Student: The target is the bacterial transcriptional regulator MntR: MQKNAVLTASQEDYLEAIYQISADKMAARAKDIANFLDVKASSVTGALRTLSSFGLVNYAPYDLITLTKEGKAVAEEIVRRHLALQEFLVSVLGVDAKEADEAACKMEHSVPKNIVDRFIQYADYVKRCPKGGITWDSGFGYYCKHGCTQEEGCSHCKDGCTNKD

The starting minibinder is: GEEEEKERIRREINEYLRKLIPFAPDKSDERYVRYQALPIRKDIEKMSLEELKKLRNMLSIMVAPAKKAYEKREAEKN

The two are predicted to dock like this:
């Protein structure tokens, strides 16, 4: 079993699909995956064989497909990236939710983890400090120039934080 | 060489960041996007070639939807 296999965007889409179908139906079938991804059944069969060989999916009894512990961890990270990118596009750039979802789907497979983390921190800052006034500094993360920390949030910015900088 | 390729991609990244700033829906968000771009610019000096290519691709995907949203908001003001 290879822990550090590099997955294609398509393979990541399959893991995400299985993850989301399983949350709704307890387990996935090849037909459900094909419908979810709008692909042919033969494509699903091939992708599942490859993902099984990587130790990321199982064939359970009654032709059910489940994620291994490792497969679930990969799927959860992909979902985290998607939501972070979508939130940034909507909250910071004002993109319509549907178009933000589509753009996030295109980006989620190639974005470095550390870059995603910066966008998450920025989107979180926007929710807590809508007026701005926080400066990113490498190695320190976001902080309010009024002394608030990320853990505390920034109550001063909700009350019309004065920004003279 | 590799360092020349990195520097070219860094320039492309900076251009995408400059395009995104005016698409922010609010003046305070525009200023904050500019502040956010500063830390990314510092980070790209330390990124590998592969990381730079990935970041460039991500930013290029953001430009069109951000521009479309901006144009829609400007049309609705009229």
């Amino acid at each position: 079993m290879q822990k550090n296999a590099v997955l294609t965007a398509s393979q990541e889409d399959y893991l995400e699909a299985i993850y989301q179908i399983s949350a709704d139906k307890m387990a996935a079938r090849a037909k459900d995956i094909a419908n979810f991804l709008d692909v042919k059944a033969s494509s699903v069969t091939g992708a599942l064989r490859t993902l099984s060989s990587f130790g990321l999916v199982n064939y359970a009894p009654y032709d059910l497909i489940t994620l291994t512990k490792e497969g679930k961890a990969v799927a959860e990270e992909i979902v985290r990236r998607h939501l972070a990118l979508q939130e940034f596009l909507v909250s910071v750039l004002g993109v319509d939710a549907k178009e933000a979802d589509e753009a996030a789907c295109k980006m989620e497979h190639s974005v470095p983890k550390n870059i995603v983390d910066r966008f998450i921190q920025y989107a979180d800052y926007v929710k807590r400090c809508p007026k701005g006034g926080i400066t990113w500094d490498s190695g320190f993360g976001y902080y309010c120039k009024h002394g608030c920390t990320q853990e505390e949030g920034c109550s001063h910015c909700k009350d019309g934080c004065t920004n003279k900088d | 060489g590799e360092e020349e390729e990195k520097e070219r991609i860094r320039r492309e990244i900076n251009e995408y960041l400059r395009k995104l700033i005016p698409f922010a829906p609010d003046k305070s968000d525009e200023r904050y996007v500019r502040y956010q771009a500063l830390p990314i610019r510092k980070d790209i000096e330390k990124m590998s070639l592969e990381e730079l290519k990935k970041l460039r691709n991500m930013l290029s995907i953001m430009v069109a939807p951000a521009k479309k949203a901006y144009e829609k908001r400007e049309a609705e003001k009229n």

Where do they meet?

Tutor: Binder helices 2 and 3 cover a mostly helical, hydrophobic target patch including F88, L89, L93, M107, I115 and F119, bordered by charged E99 and R118. All structures and binding effects here are computed, not measured. Swaps are always in the binder, and residues numbered above 78 are the target's.

Student: Binder D43 forms a salt bridge with target R118. What does D43Y do?

Tutor: It ranks far lower than the start, our reference, and cannot be placed reliably on the target. Losing the negative charge opposite R118 is a likely cause.

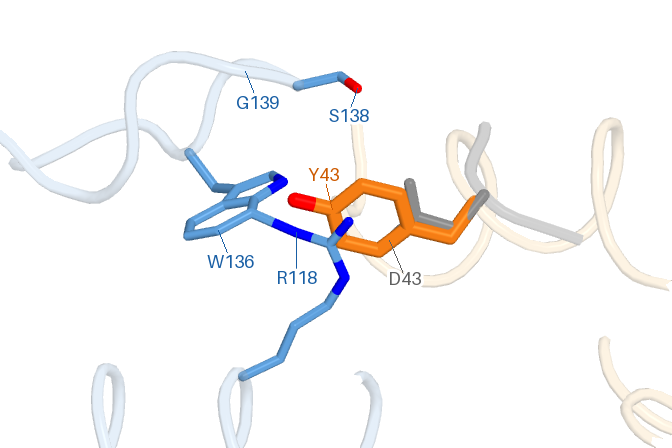
D43Y overlaid on the earlier pose near target R118 and W136, with the old side chain gray, the new orange and target residues blue. Dashes in these pictures mark polar contacts in a single prediction; only those that persist from model to model count as bonds in the text.

Student: And S28R+I61L? Loop residue S28 grazes target P130 and K131, while I61 rests on A103, K106 and M107.

Tutor: The calculation strongly disfavors the pair. No dependable pose emerges, and either swap could be responsible.

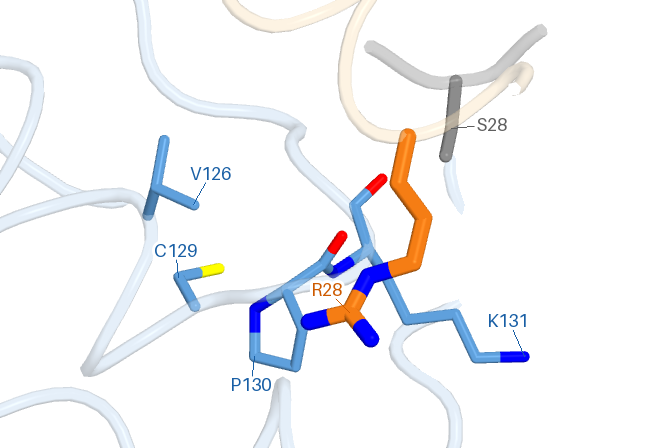
S28R overlaid on the earlier pose near target P130 and K131.

Student: E51, in helix 3, only brushes target P112. What about E51R?

Tutor: It is a far poorer predicted binder, with no clear placement. The charge reversal may matter, but so faint a contact doesn't explain the result.

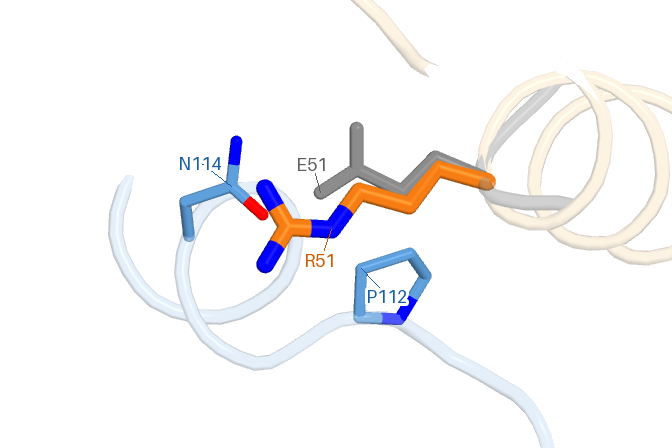
E51R overlaid on the earlier pose near target P112 and N114.

Student: Further along that helix, A69 sits against target V95. How does A69F fare?

Tutor: It is predicted to weaken binding greatly, leaving the pose uncertain. A phenyl ring may not fit where a methyl group does.

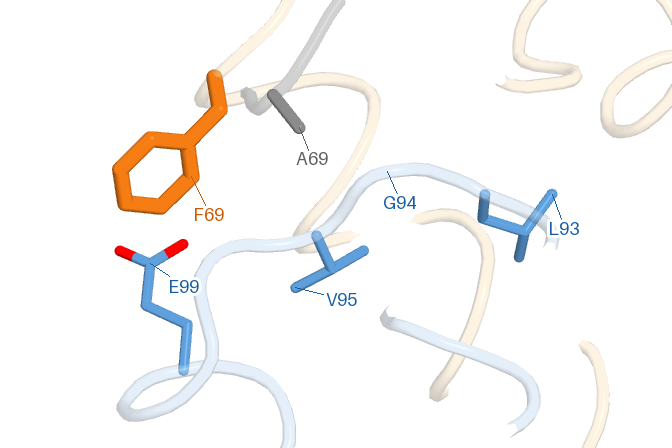
A69F overlaid on the earlier pose near target L93 and V95.

Student: What about P39L+E51R? P39, in helix 2, lies against target W136, and E51 skims P112.

Tutor: This variant ranks far lower and has no reliable pose. E51R does that alone, so we learn little about P39L.

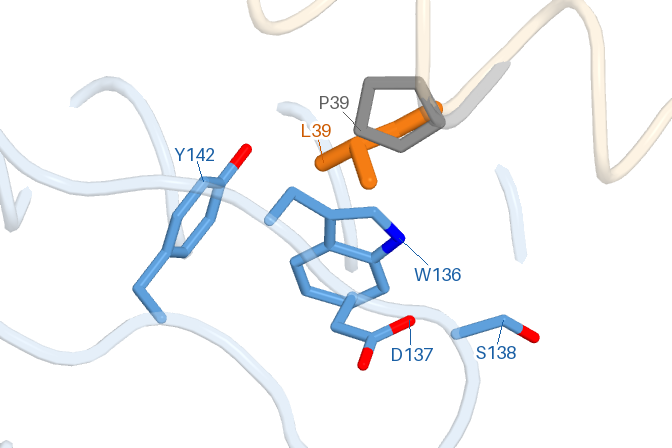
P39L overlaid on the earlier pose near target W136.

Student: Y35, in helix 2, just reaches target I134. What does Y35F do?

Tutor: It ranks higher and becomes the reference. The binder shifts, and F35 has no consistent target contact in this model, so the contacts don't explain why removing the hydroxyl helps.

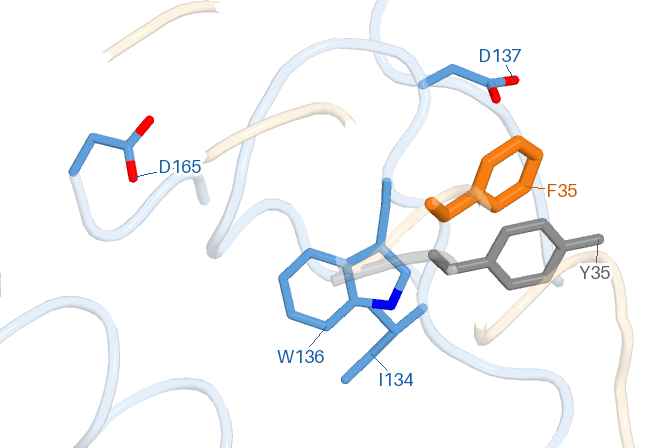
Y35F near target I134 and W136.

Student: Its neighbor Q36 leans on target Y122. And Q36F?

Tutor: This is predicted to strengthen binding and is carried forward. F36 nestles among target F88, R118, F119 and Y122, a largely aromatic pocket that probably suits a ring better than a polar amide. As the pose shifts, binder R31 gains packing on Y125 and hydrogen bonds to the C129 and P130 backbones, while binder P39, I40 and D43 lose packing on W136, F119 and R118, respectively.

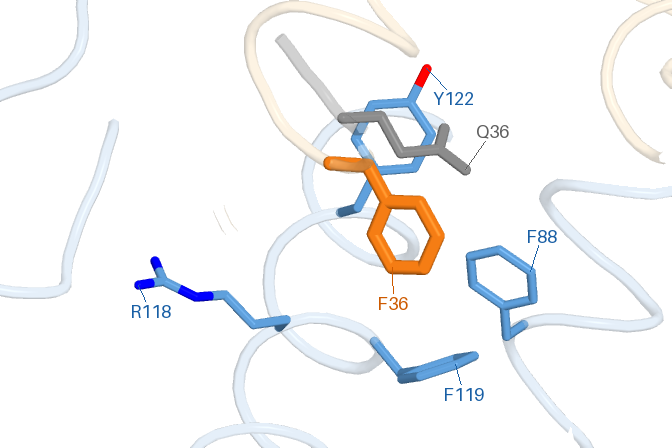
Q36F among target F88, R118, F119 and Y122, with the old binder overlaid on the new pose.

Student: In helix 3, M58 contacts target L85, M107, V111 and F119, and L59 grazes F119. What about M58F+L59M?

Tutor: The pair is disfavored by the calculation. F58 keeps the same partners and M59 has no steady one, but binder P25, E51 and K54 lose packing on G94, P112 and S110. A rigid ring may fit less well than flexible methionine, though neither swap is isolated.

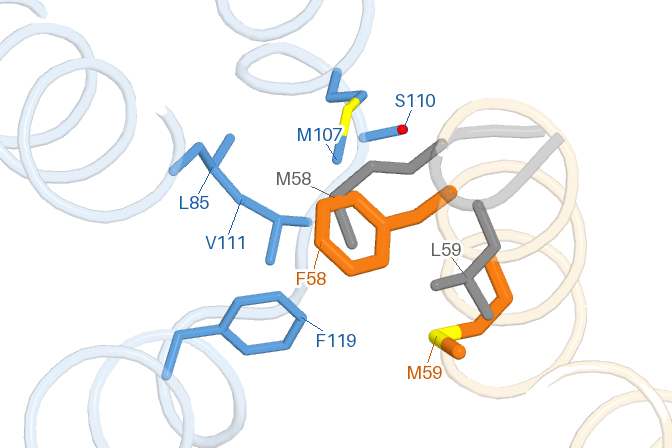
M58F+L59M near target L85, M107, V111 and F119.

Student: And D43E+I61A? D43 touches target I115 and pairs with R118; I61 covers A103, K106 and M107.

Tutor: Together they are predicted to be neutral, so the reference stands. E43 keeps both partners and hydrogen-bonds to N114, while A61 retains only M107. Binder I40 and L55 gain packing on I115 and V111, so gains and losses may cancel.

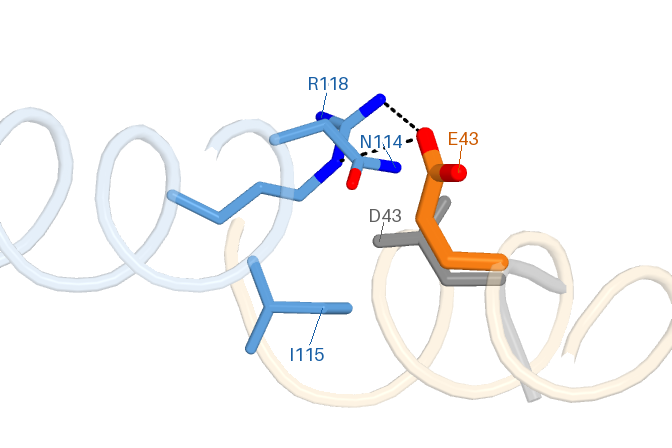
D43E near target N114, I115 and R118.

Student: R34, in helix 2, has no lasting contact with the target. How does R34Y rank?

Tutor: About level, and it isn't kept. Y34 finds no partner either, probably explaining the indifference, although binder R31 loses its hydrogen bond to P130.

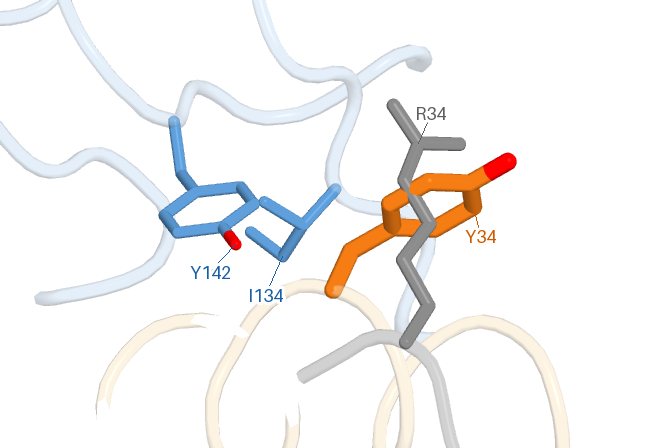
R34Y near target I134 and Y142.

Student: K54, in helix 3, rests against target S110. What does K54T do?

Tutor: Predicted binding hardly changes, and the reference stays. T54 merely brushes S110 and V111, suggesting that lysine's packing contributes little.

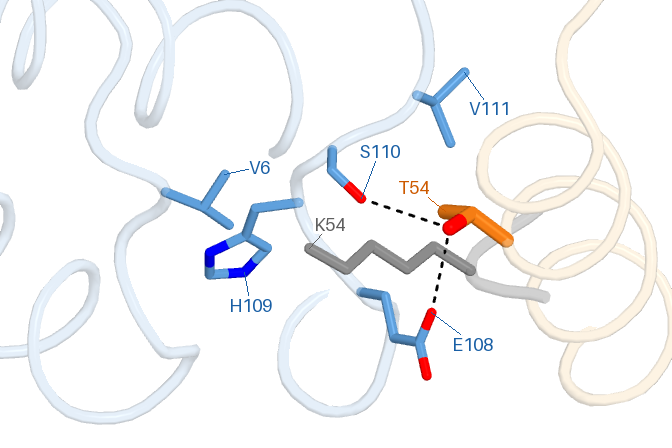
K54T near target S110 and V111.

Student: And K54D+P65V? K54 meets target S110, and P65, in the same helix, meets V95.

Tutor: This is a better predicted binder and the new reference. D54 keeps S110, while V65 reaches A103 as well as V95. Binder K72 gains a salt bridge with D96, and R73 a hydrogen bond to the L93 backbone, though binder E51 and K68 lose packing on P112 and E99. Replacing proline may regularize the helix by restoring a backbone NH, but neither swap can take sole credit.

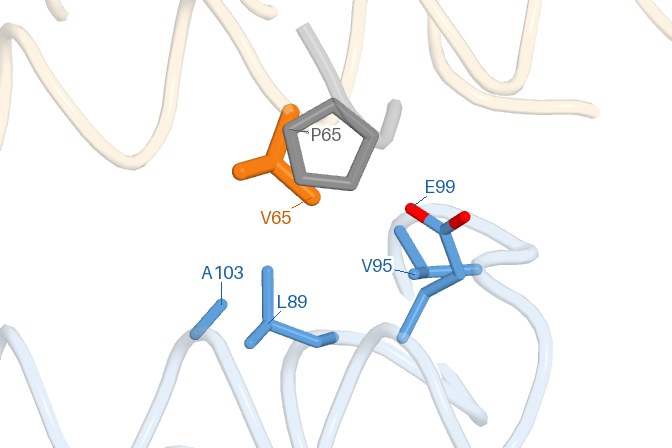
P65V near target V95 and A103.

Student: M62, in helix 3, sits among target F88, L89, L93, M107 and F119. What about M62Y?

Tutor: It is predicted to be strongly deleterious. Y62 keeps those neighbors, but the pose moves: binder L20 loses L93, P25 trades G94 for V92, and the Y32 backbone loses its hydrogen bond to Y122. This hydrophobic pocket probably cannot take a bulky, hydroxyl-bearing ring without displacing the binder.

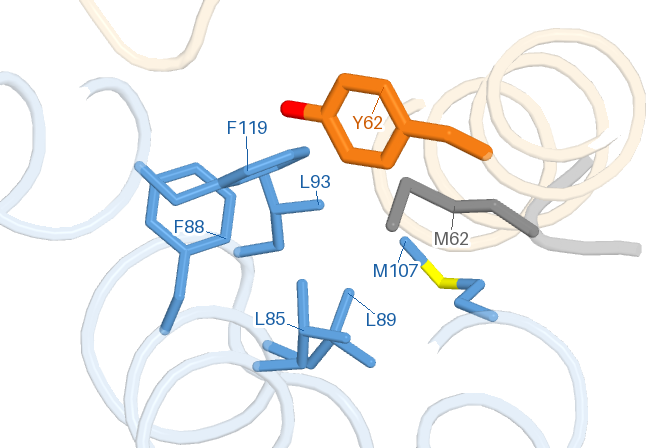
M62Y among target F88, L89, L93, M107 and F119.

Student: Loop residue P25 lies on target L93 and G94. How does P25L fare?

Tutor: It ranks about the same and is not adopted. L25 keeps G94 and exchanges the L93 packing for a backbone-to-backbone hydrogen bond with V92, perhaps an even trade.

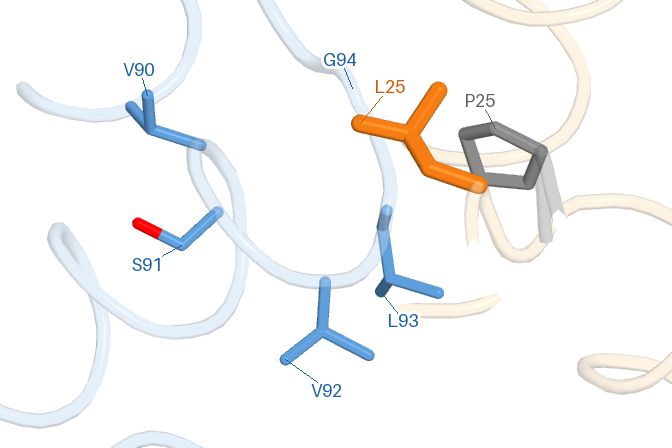
P25L near target V92, L93 and G94.

Student: And F23P+A24L? F23, in helix 1, grazes target L93; A24, in the following loop, skims V92 and L93.

Tutor: The variant ranks lower. In a shifted pose, P23 has no steady partner, L24 meets I134, and binder D43 hydrogen-bonds to N114. Binder P25 loses L93 and G94, and R31 its bond to C129. Proline may distort the helix end, or leucine may redirect the loop.

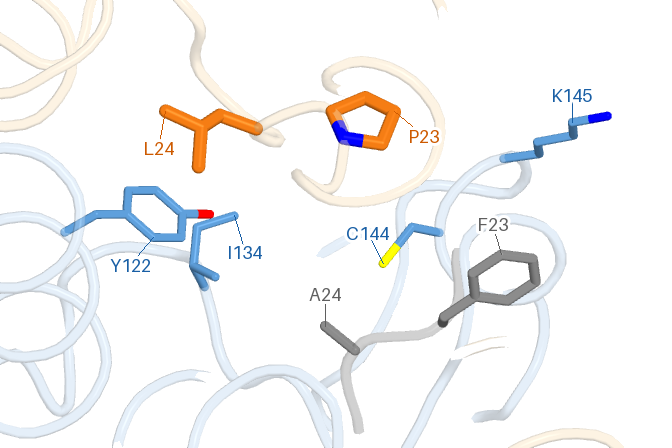
F23P+A24L near target Y122 and I134, with the old binder overlaid on the new pose.

Student: R31, in helix 2, contacts target Y125 and G132 and hydrogen-bonds to the C129 backbone. What does R31Y do?

Tutor: It is predicted to be neutral, so R31 stays. Y31 keeps that packing, adds G133 and hydrogen-bonds to N163 instead. Another large side chain that can pack and bond apparently serves equally well.

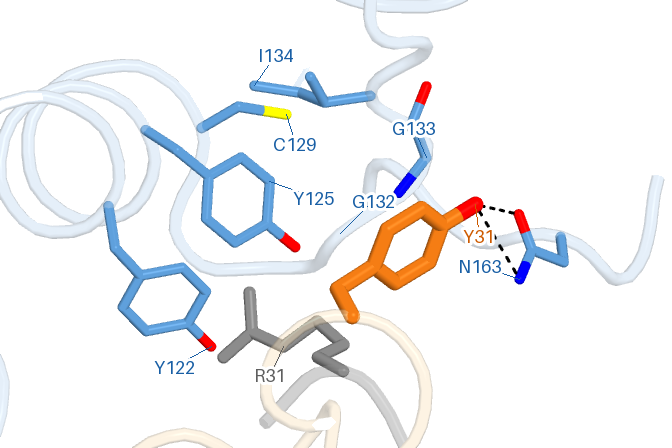
R31Y near target Y125, G132, G133 and N163.

Student: What about R31K+L59V, with R31 making those same contacts and L59 brushing target F119?

Tutor: The pair is predicted to weaken binding. Neither new residue holds a target contact, and the pose shifts. Binder Y32, N57 and K68 gain contacts, but P25, F36 and M58 lose G94, R118 and L85, respectively. Lysine may be unable to replace arginine's broad guanidinium group, though L59V could contribute.

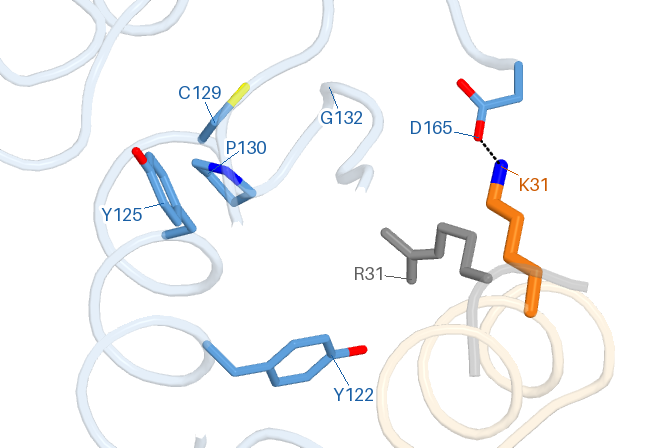
R31K near target Y125, C129 and G132.

Student: Which design is best overall?

Tutor: Y35F+Q36F+K54D+P65V, which ranks far higher than the start and has a confidently predicted interface: GEEEEKERIRREINEYLRKLIPFAPDKSDERYVRFFALPIRKDIEKMSLEELKDLRNMLSIMVAVAKKAYEKREAEKN

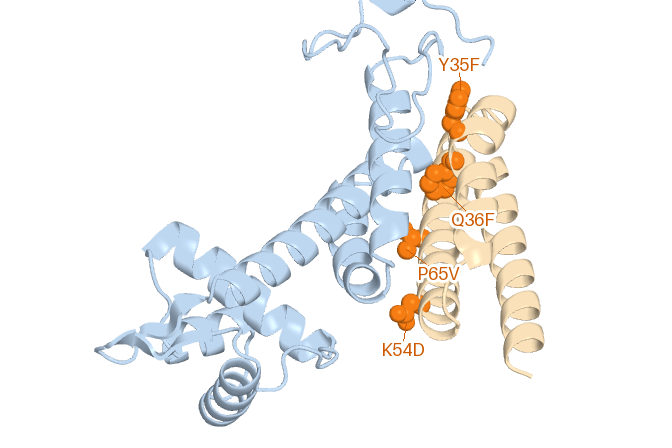
The final complex, with the target pale blue, the binder pale orange and side chains changed from the start as orange spheres.

Student: What does this target want from a binder?

Tutor: The predictions favor a hydrophobic center: binder M58 and M62 against target M107 and F119, and aromatic F36 among F88, F119 and Y122. They prefer phenylalanine to tyrosine at binder position 35, which ends up against target Y122 and W136, and favor V65, beside V95 and A103, in combination with D54.

At the rim, they support an acid at binder position 43 facing target R118, arginine or tyrosine at 31 against Y125, and small A69 against V95. They argue against tyrosine at 43 or 62, phenylalanine at 69 and arginine at 51. The other disfavored swaps occur only in pairs, so their individual costs remain uncertain.